The target was a DUF1844 domain-containing protein from Myxococcia.

Target sequence: MKTEDKTNSNDSFPADEIPGINFSAFIFSLSHTANMQLEEAQNGGESGKAQLILAKQTIEILEMLKEKTQGNLERDEEKMLASLLFDLRMRFVEAKKKCI

Starting minibinder sequence: QEEVEEILEELEETIEEAEEFTEIYYEKALEDDDDEEEVEEDIERYKEEIKDLVKKVREKFKKLKNFPLTEEEIEELRFLFIFENIFKKFLQ

All structures and changes in binding described here were computed, not measured.

The first variant of the binder had glycine in place of Glu12, aspartate in place of Glu40 and leucine in place of Glu76. Glu12 and Glu76 had formed salt bridges with target Lys79 and Arg75, respectively, while Glu40 had no stable contact. The combination was predicted to be a setback. No reliable binding mode emerged, possibly because neither glycine nor leucine can pair with a positive charge. The starting design remained the template, the best design so far and the basis for further mutations.

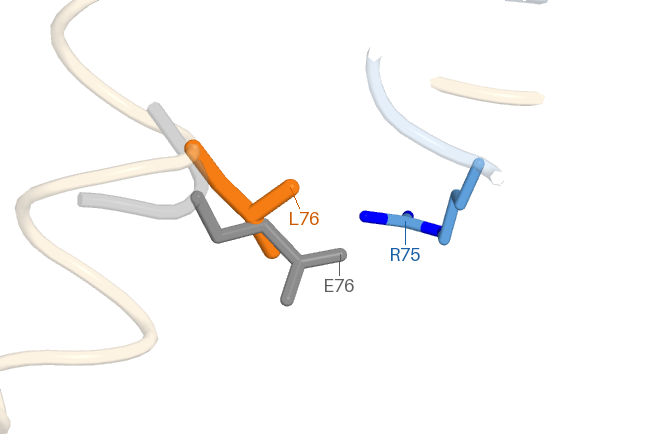
Leucine in place of Glu76, overlaid on the template's pose near target Arg75, with the old side chain gray, the new one orange and target residues blue. The close-ups each come from a single predicted structure, whose polar contacts are dashed; only those that persist from model to model count as bonds in the text.

The next variant had histidine in place of Tyr26 and aspartate in place of both Glu40 and Ile50. Tyr26, in helix 1, had rested against target Ile59, Arg89, Phe92 and Val93; Ile50 had grazed target Met90, and Glu40 had no steady partner. The modelled interface bound worse, and its geometry was uncertain. Histidine may have been too small and polar for this largely hydrophobic patch.

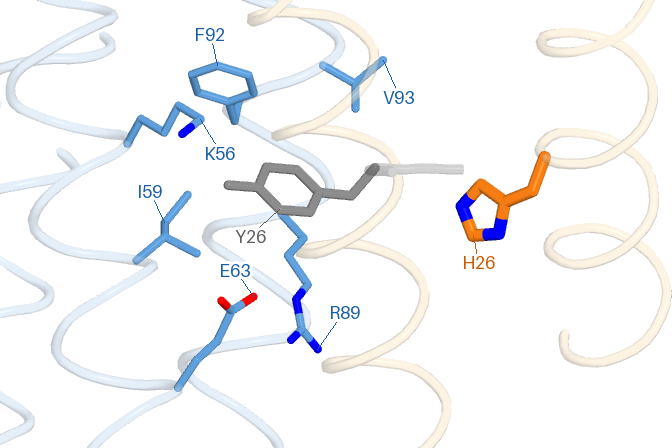
Histidine in place of Tyr26, overlaid on the template's pose near target Ile59, Arg89, Phe92 and Val93.

Methionine was then put in place of Ala18, tryptophan in place of Thr22 and aspartate in place of Ala29. Ala18 had brushed target Phe86, Thr22 had contacted Phe86 and Arg89, and Ala29 had met target Val93 and made a backbone hydrogen bond to Lys96. These mutations were predicted to make the binder much less potent than the template. It could not be placed reliably, perhaps because of added bulk near Phe86 or charge beside Val93.

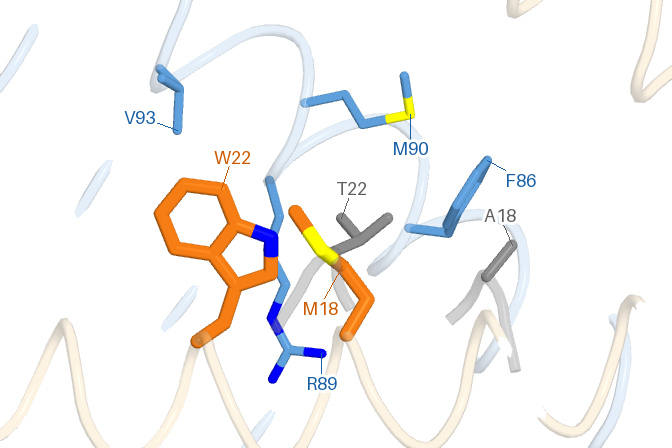
Tryptophan in place of Thr22 and methionine in place of Ala18, overlaid on the template's pose near target Phe86 and Arg89.

Another variant combined tryptophan in place of Tyr26, tyrosine in place of Lys47 and histidine in place of Phe83. Tyr26 had covered the target's Ile59–Phe92 patch, Lys47 had paired with target Glu94 while lying near Lys97, and Phe83 had touched target Ser83 and Phe86. The set was a likely setback in the prediction, which gave no dependable arrangement. Keeping rings at binder positions 26 and 83 was apparently not enough, although removing the salt bridge may also have mattered.

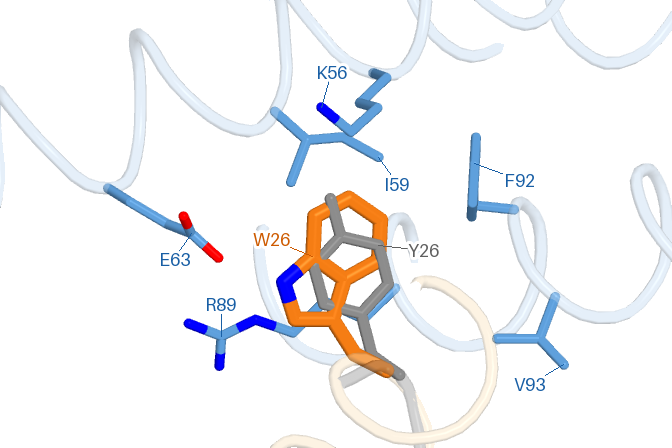
Tryptophan in place of Tyr26, with target Ile59, Arg89, Phe92 and Val93.

Glutamine in place of Glu23 was tested with tyrosine in place of Phe79 and phenylalanine in place of Ile82. Glu23 had lain against target Arg89, Phe79 against target Asp76 and Lys79, and Ile82 marginally against target Ser83. The interface was computed to bind about as well as before. Gln23 kept its contact, Tyr79 retained only Lys79, and Phe82 reached target Phe28, Ser83 and Leu84. Binder Glu75 also approached the like-charged target Asp76, so gains and losses may have cancelled. The template was retained.

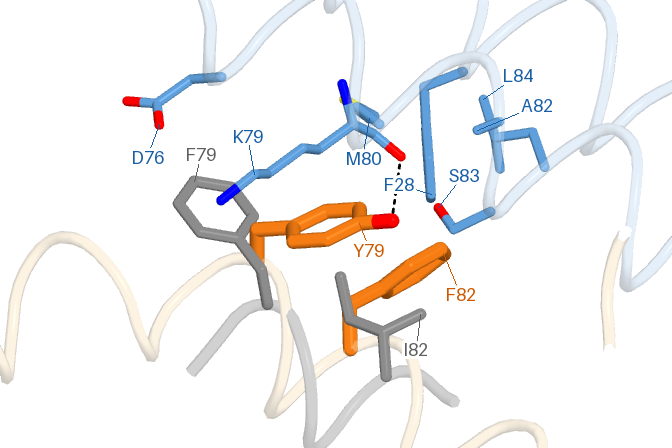
Tyrosine in place of Phe79 and phenylalanine in place of Ile82, with target Phe28, Asp76, Lys79, Ser83 and Leu84.

The following variant had lysine in place of Glu12, arginine in place of Phe83 and leucine in place of Phe90. The original residues had engaged target Lys79, the Ser83–Phe86 surface and Met90, respectively. Predicted potency fell sharply, and no credible complex formed. Lys12 would face another positive charge and Arg83 a hydrophobic ring, both plausible penalties.

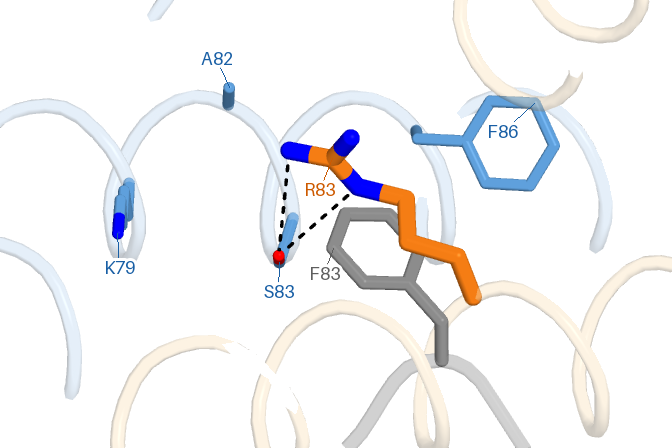
Arginine in place of Phe83, with target Ser83 and Phe86.

Leucine was next put in place of both Tyr26 and Ile86, with aspartate in place of Glu76. Tyr26 had contacted the patch around target Phe92, Ile86 had touched target Phe86 and Asp87, and Glu76 had paired with target Arg75. The prediction indicated a large setback, with the binder's position unresolved. Charge and hydrophobicity were broadly conserved, suggesting that side-chain shape and reach mattered.

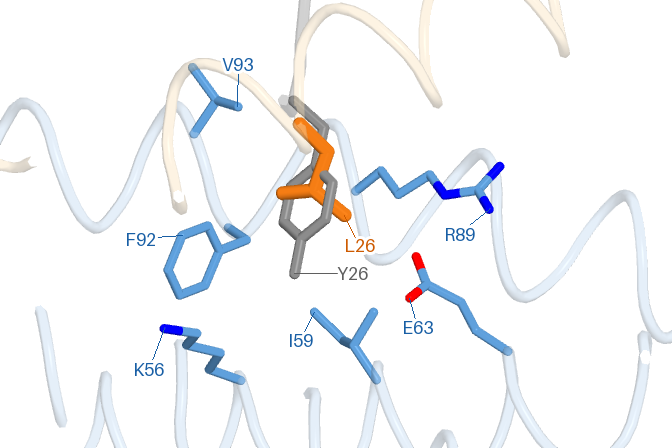
Leucine in place of Tyr26, with target Ile59, Arg89, Phe92 and Val93.

A further variant had phenylalanine in place of Tyr25, leucine in place of Phe83 and glutamate in place of Lys89. Tyr25 had touched target Val93 and hydrogen-bonded to Glu94, Phe83 had met target Ser83 and Phe86, and Lys89 had sat near the like-charged target Arg91. This interface was expected to bind worse. Glu89 gained a salt bridge with Arg91 and Leu83 kept the same partners, but Phe25 had no stable contact and binder Ile86 left target Phe86. New contacts from binder Ile43 and Phe87 apparently did not compensate.

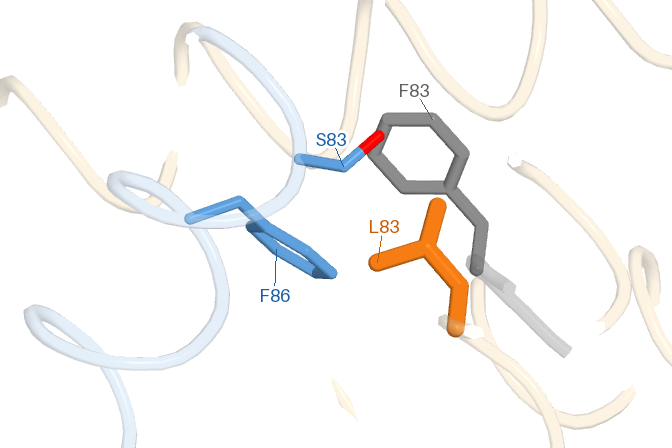
Leucine in place of Phe83, with target Ser83 and Phe86.

Aspartate in place of Ala29 was then combined with lysine in place of Glu59 and arginine in place of Phe79. Ala29 had adjoined target Val93 and Lys96, Phe79 had lain on target Asp76 and Lys79, and Glu59 had no lasting contact. The binder was predicted to be far less potent and had no well-defined placement. Asp29 may have suited Val93 poorly, and Arg79 may have been repelled by target Lys79.

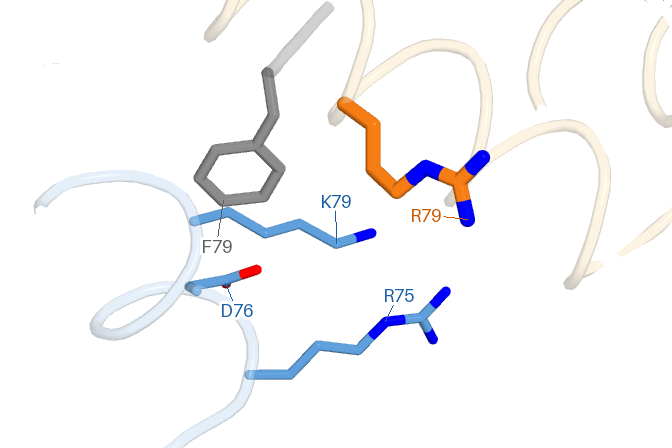
Arginine in place of Phe79, with target Arg75, Asp76 and Lys79.

The next set was leucine in place of Thr22, glutamate in place of Tyr26 and serine in place of Ile86. Thr22 and Ile86 had both contacted target Phe86, and Tyr26 the patch around target Phe92. This was computed to be a major setback, without a trustworthy binding mode. Replacing a ring and a branched hydrocarbon with polar groups probably removed useful hydrophobic contact.

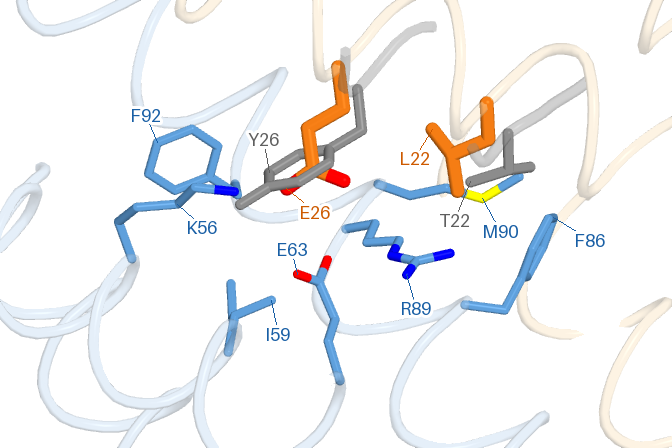
Glutamate in place of Tyr26 and leucine in place of Thr22, with target Ile59, Phe86, Arg89 and Phe92.

Glutamate was put in place of Ala29, tyrosine in place of Ile50 and methionine in place of Phe83. Ala29 had met target Val93 and Lys96, Ile50 had skimmed target Met90, and Phe83 had touched target Ser83 and Phe86. The modelled interface bound much worse and did not settle into a clear arrangement. As with aspartate, an acid at binder position 29 may have fitted poorly against Val93.

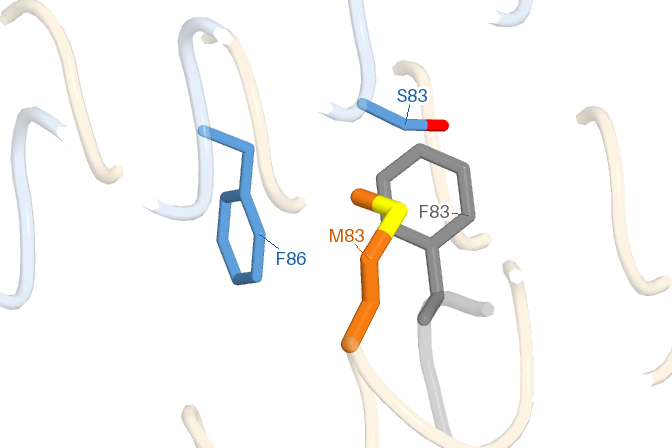
Methionine in place of Phe83, with target Ser83 and Phe86.

Tryptophan in place of Thr22 was tested again, with glutamine in place of both Glu40 and Phe83. Thr22 and Phe83 had shared target Phe86, whereas Glu40 had no regular partner. The binder was expected to be less potent, and its placement was uncertain. Crowding from Trp22 or loss of the binder's Phe83 ring could have been responsible.

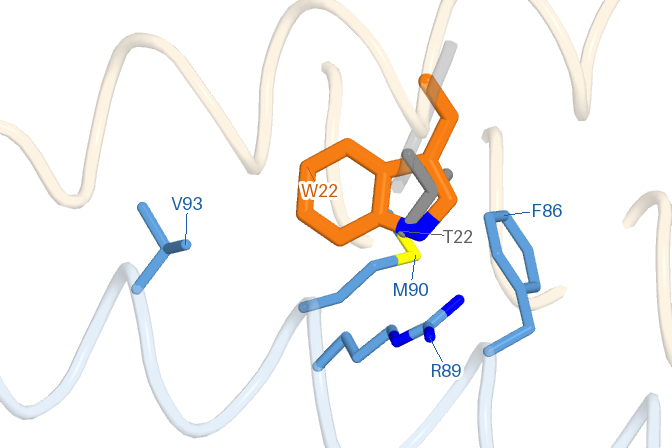
Tryptophan in place of Thr22, with target Phe86, Arg89, Met90 and Val93.

Another variant had leucine in place of both Val39 and Ile82, and valine in place of Phe87. Val39, in helix 2, had no stable contact; in helix 3, Ile82 had grazed target Ser83 and Phe87 had touched target Phe86. The combination was predicted to be a large improvement. Leu39 reached target Lys96 and Ile100, Leu82 settled against Ser83, and Val87 kept the Phe86 contact. Binder Ala18 and Glu19 gained contacts with target Phe86 and Ala82, respectively, and binder Asp33 took over the Lys96 salt bridge from Asp32, although contact with target Val93 loosened. Longer reach at position 39 and less bulk at 87 may have seated the helices better, but the individual contributions were not separated. This variant became the template.

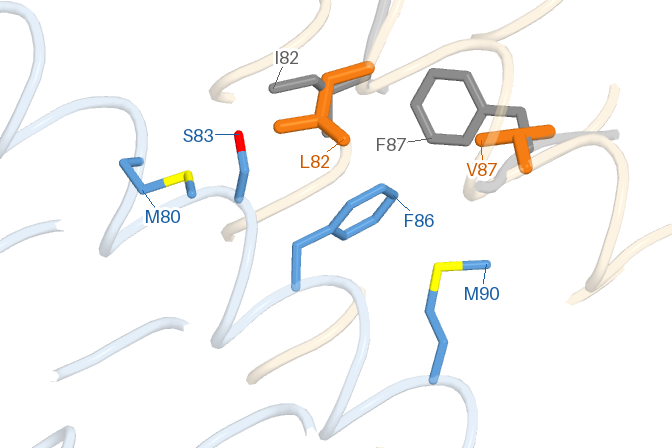
Valine in place of Phe87 and leucine in place of Ile82, with target Met80, Ser83, Phe86 and Met90.

On this template, serine was put in place of Thr22, glutamate in place of Asp32 and leucine in place of Ile86. Thr22 had contacted target Phe86, Arg89 and Met90, Ile86 had contacted target Ser83, Phe86 and Asp87, and the loop residue Asp32 no longer had a steady partner. The interface was computed to bind far worse. Ser22 hydrogen-bonded to Arg89 but lost Met90, Leu86 lost Phe86, and Glu32 remained unengaged. Binder Leu82 also left target Ser83. The β-branched shapes of threonine and isoleucine may have fitted this surface better.

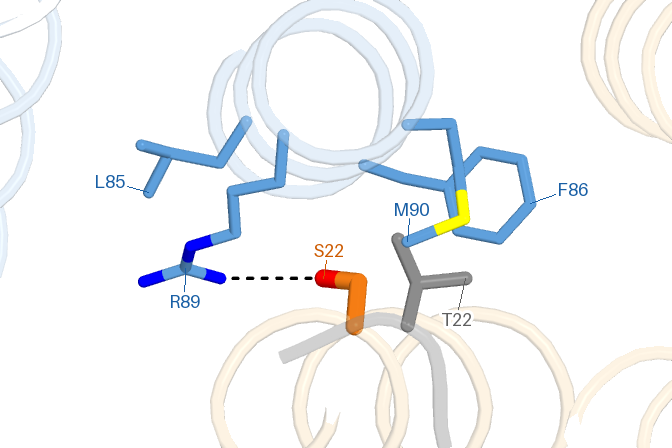
Serine in place of Thr22, with target Phe86, Arg89 and Met90.

Serine in place of both Glu19 and Thr22 was then combined with methionine in place of Phe83. All had touched target Phe86, with Glu19 also meeting Ala82 and Thr22 meeting Arg89 and Met90. Predicted potency was much lower than the template's. Ser22 kept its partners and Met83 touched target Ser83 and Phe86, but Ser19 only brushed Phe86. Farther away, binder Asp33 and Leu39 lost their contacts with target Lys96 and Ile100. Thinner coverage of Phe86 may have shifted the whole binder.

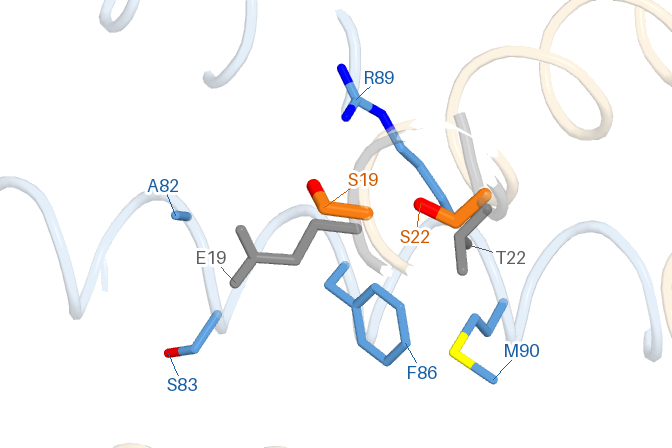
Serine in place of Thr22 and Glu19, with target Ala82, Phe86, Arg89 and Met90.

The next variant had phenylalanine in place of both Tyr25 and Tyr46, and tyrosine in place of Leu80. Tyr25 and Tyr46 had only skimmed target Val93 and Met90, respectively, and Leu80 had no stable contact. The prediction indicated an improvement. Phe25 and binder Ala29 now rested on Val93 and Phe46 on Met90, while Tyr80 stayed unengaged and binder Thr22 lost target Arg89. Removing the hydroxyls may have eased contact with these nonpolar residues. Phe25 had also appeared in a variant predicted to be weaker, so any benefit may have depended on context. The new variant became the template.

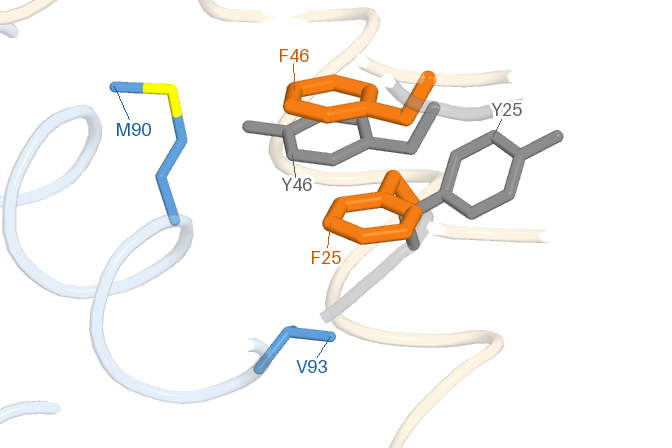
Phenylalanine in place of Tyr46 and Tyr25, with target Met90 and Val93.

Serine was then put in place of Ile15, Glu19 and Thr22. Ile15 had no steady partner, Glu19 had touched target Ala82 and Phe86, and Thr22 had touched target Phe86 and Met90. The modelled interface bound worse. Ser15 remained unengaged, Ser19 made only glancing contacts, and Ser22 kept Phe86 alone. Salt bridges from binder Lys47 and Arg78 to target Glu94 and Asp76 also disappeared. Serine again seemed too small to cover this surface.

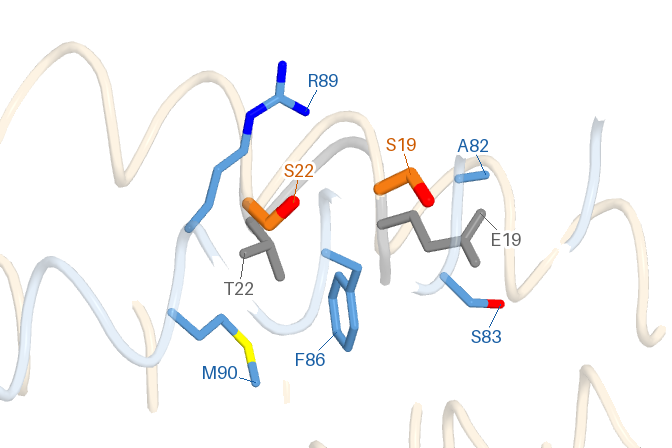
Serine in place of Thr22 and Glu19, with target Ala82, Phe86, Arg89 and Met90.

Arginine in place of Glu2 was tested with leucine in place of Tyr26 and histidine in place of Phe90. Glu2 had no stable contact, Tyr26 had lain against target Ile59, Arg89 and Phe92, and Phe90 against target Met90 and Glu94. The binder was expected to be far less potent than the template. Arg2 stayed unengaged, Leu26 exchanged Ile59 for target Lys56, and His90 kept Met90 and hydrogen-bonded to target Asp87. Salt bridges from binder Glu23 and Lys47 to target Arg89 and Glu94 were lost. The smaller side chains probably filled their sites less well.

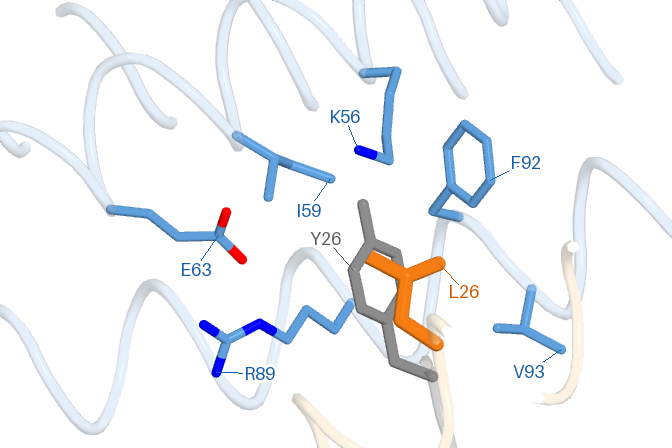
Leucine in place of Tyr26, with target Lys56, Ile59, Arg89 and Phe92.

The best design overall carried Phe25, Leu39, Phe46, Tyr80, Leu82 and Val87. Its interface was modelled with confidence, and it was predicted to bind far better than the starting design.

Final sequence: QEEVEEILEELEETIEEAEEFTEIFYEKALEDDDDEEELEEDIERFKEEIKDLVKKVREKFKKLKNFPLTEEEIEELRFYFLFENIVKKFLQ

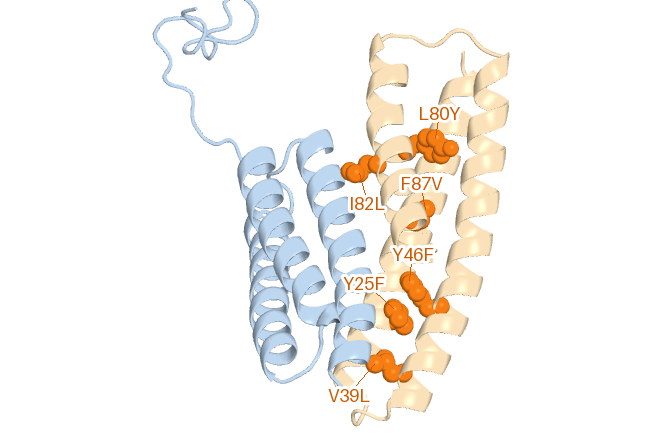
The final complex, with the target pale blue, the binder pale orange and side chains that differ from the start shown as orange spheres.

The predictions favored close, mostly nonpolar coverage of the target's helical face bearing Phe86, Met90 and Val93. Target Phe86 was served by binder Glu19, Thr22, Phe83, Ile86 and Val87, Met90 by Thr22, Phe46 and Phe90, and Val93 by Phe25, the small Ala29 and Ile43. Binder Tyr26 covered the patch at target Ile59, Arg89 and Phe92, while Leu39 and Leu82 extended the interface to target Lys96 and Lys97 on one side and Met80 and Ser83 on the other. Complementary charges lined the edges: binder Glu12 and Glu76 with target Arg75, Glu23 with Arg89, Lys47 with Glu94, and Arg78 with Asp76.

The predictions disfavored acids at binder position 29, serine at 19, and every tested replacement of Thr22, Tyr26, Phe83, Ile86 or Phe90, even conservative ones. Because mutations always came in groups, these preferences remained inferences. Overall, the predictions favored keeping those residues and tightening marginal contacts with well-fitted hydrophobic side chains, without trading that fit for an extra hydrogen bond or salt bridge.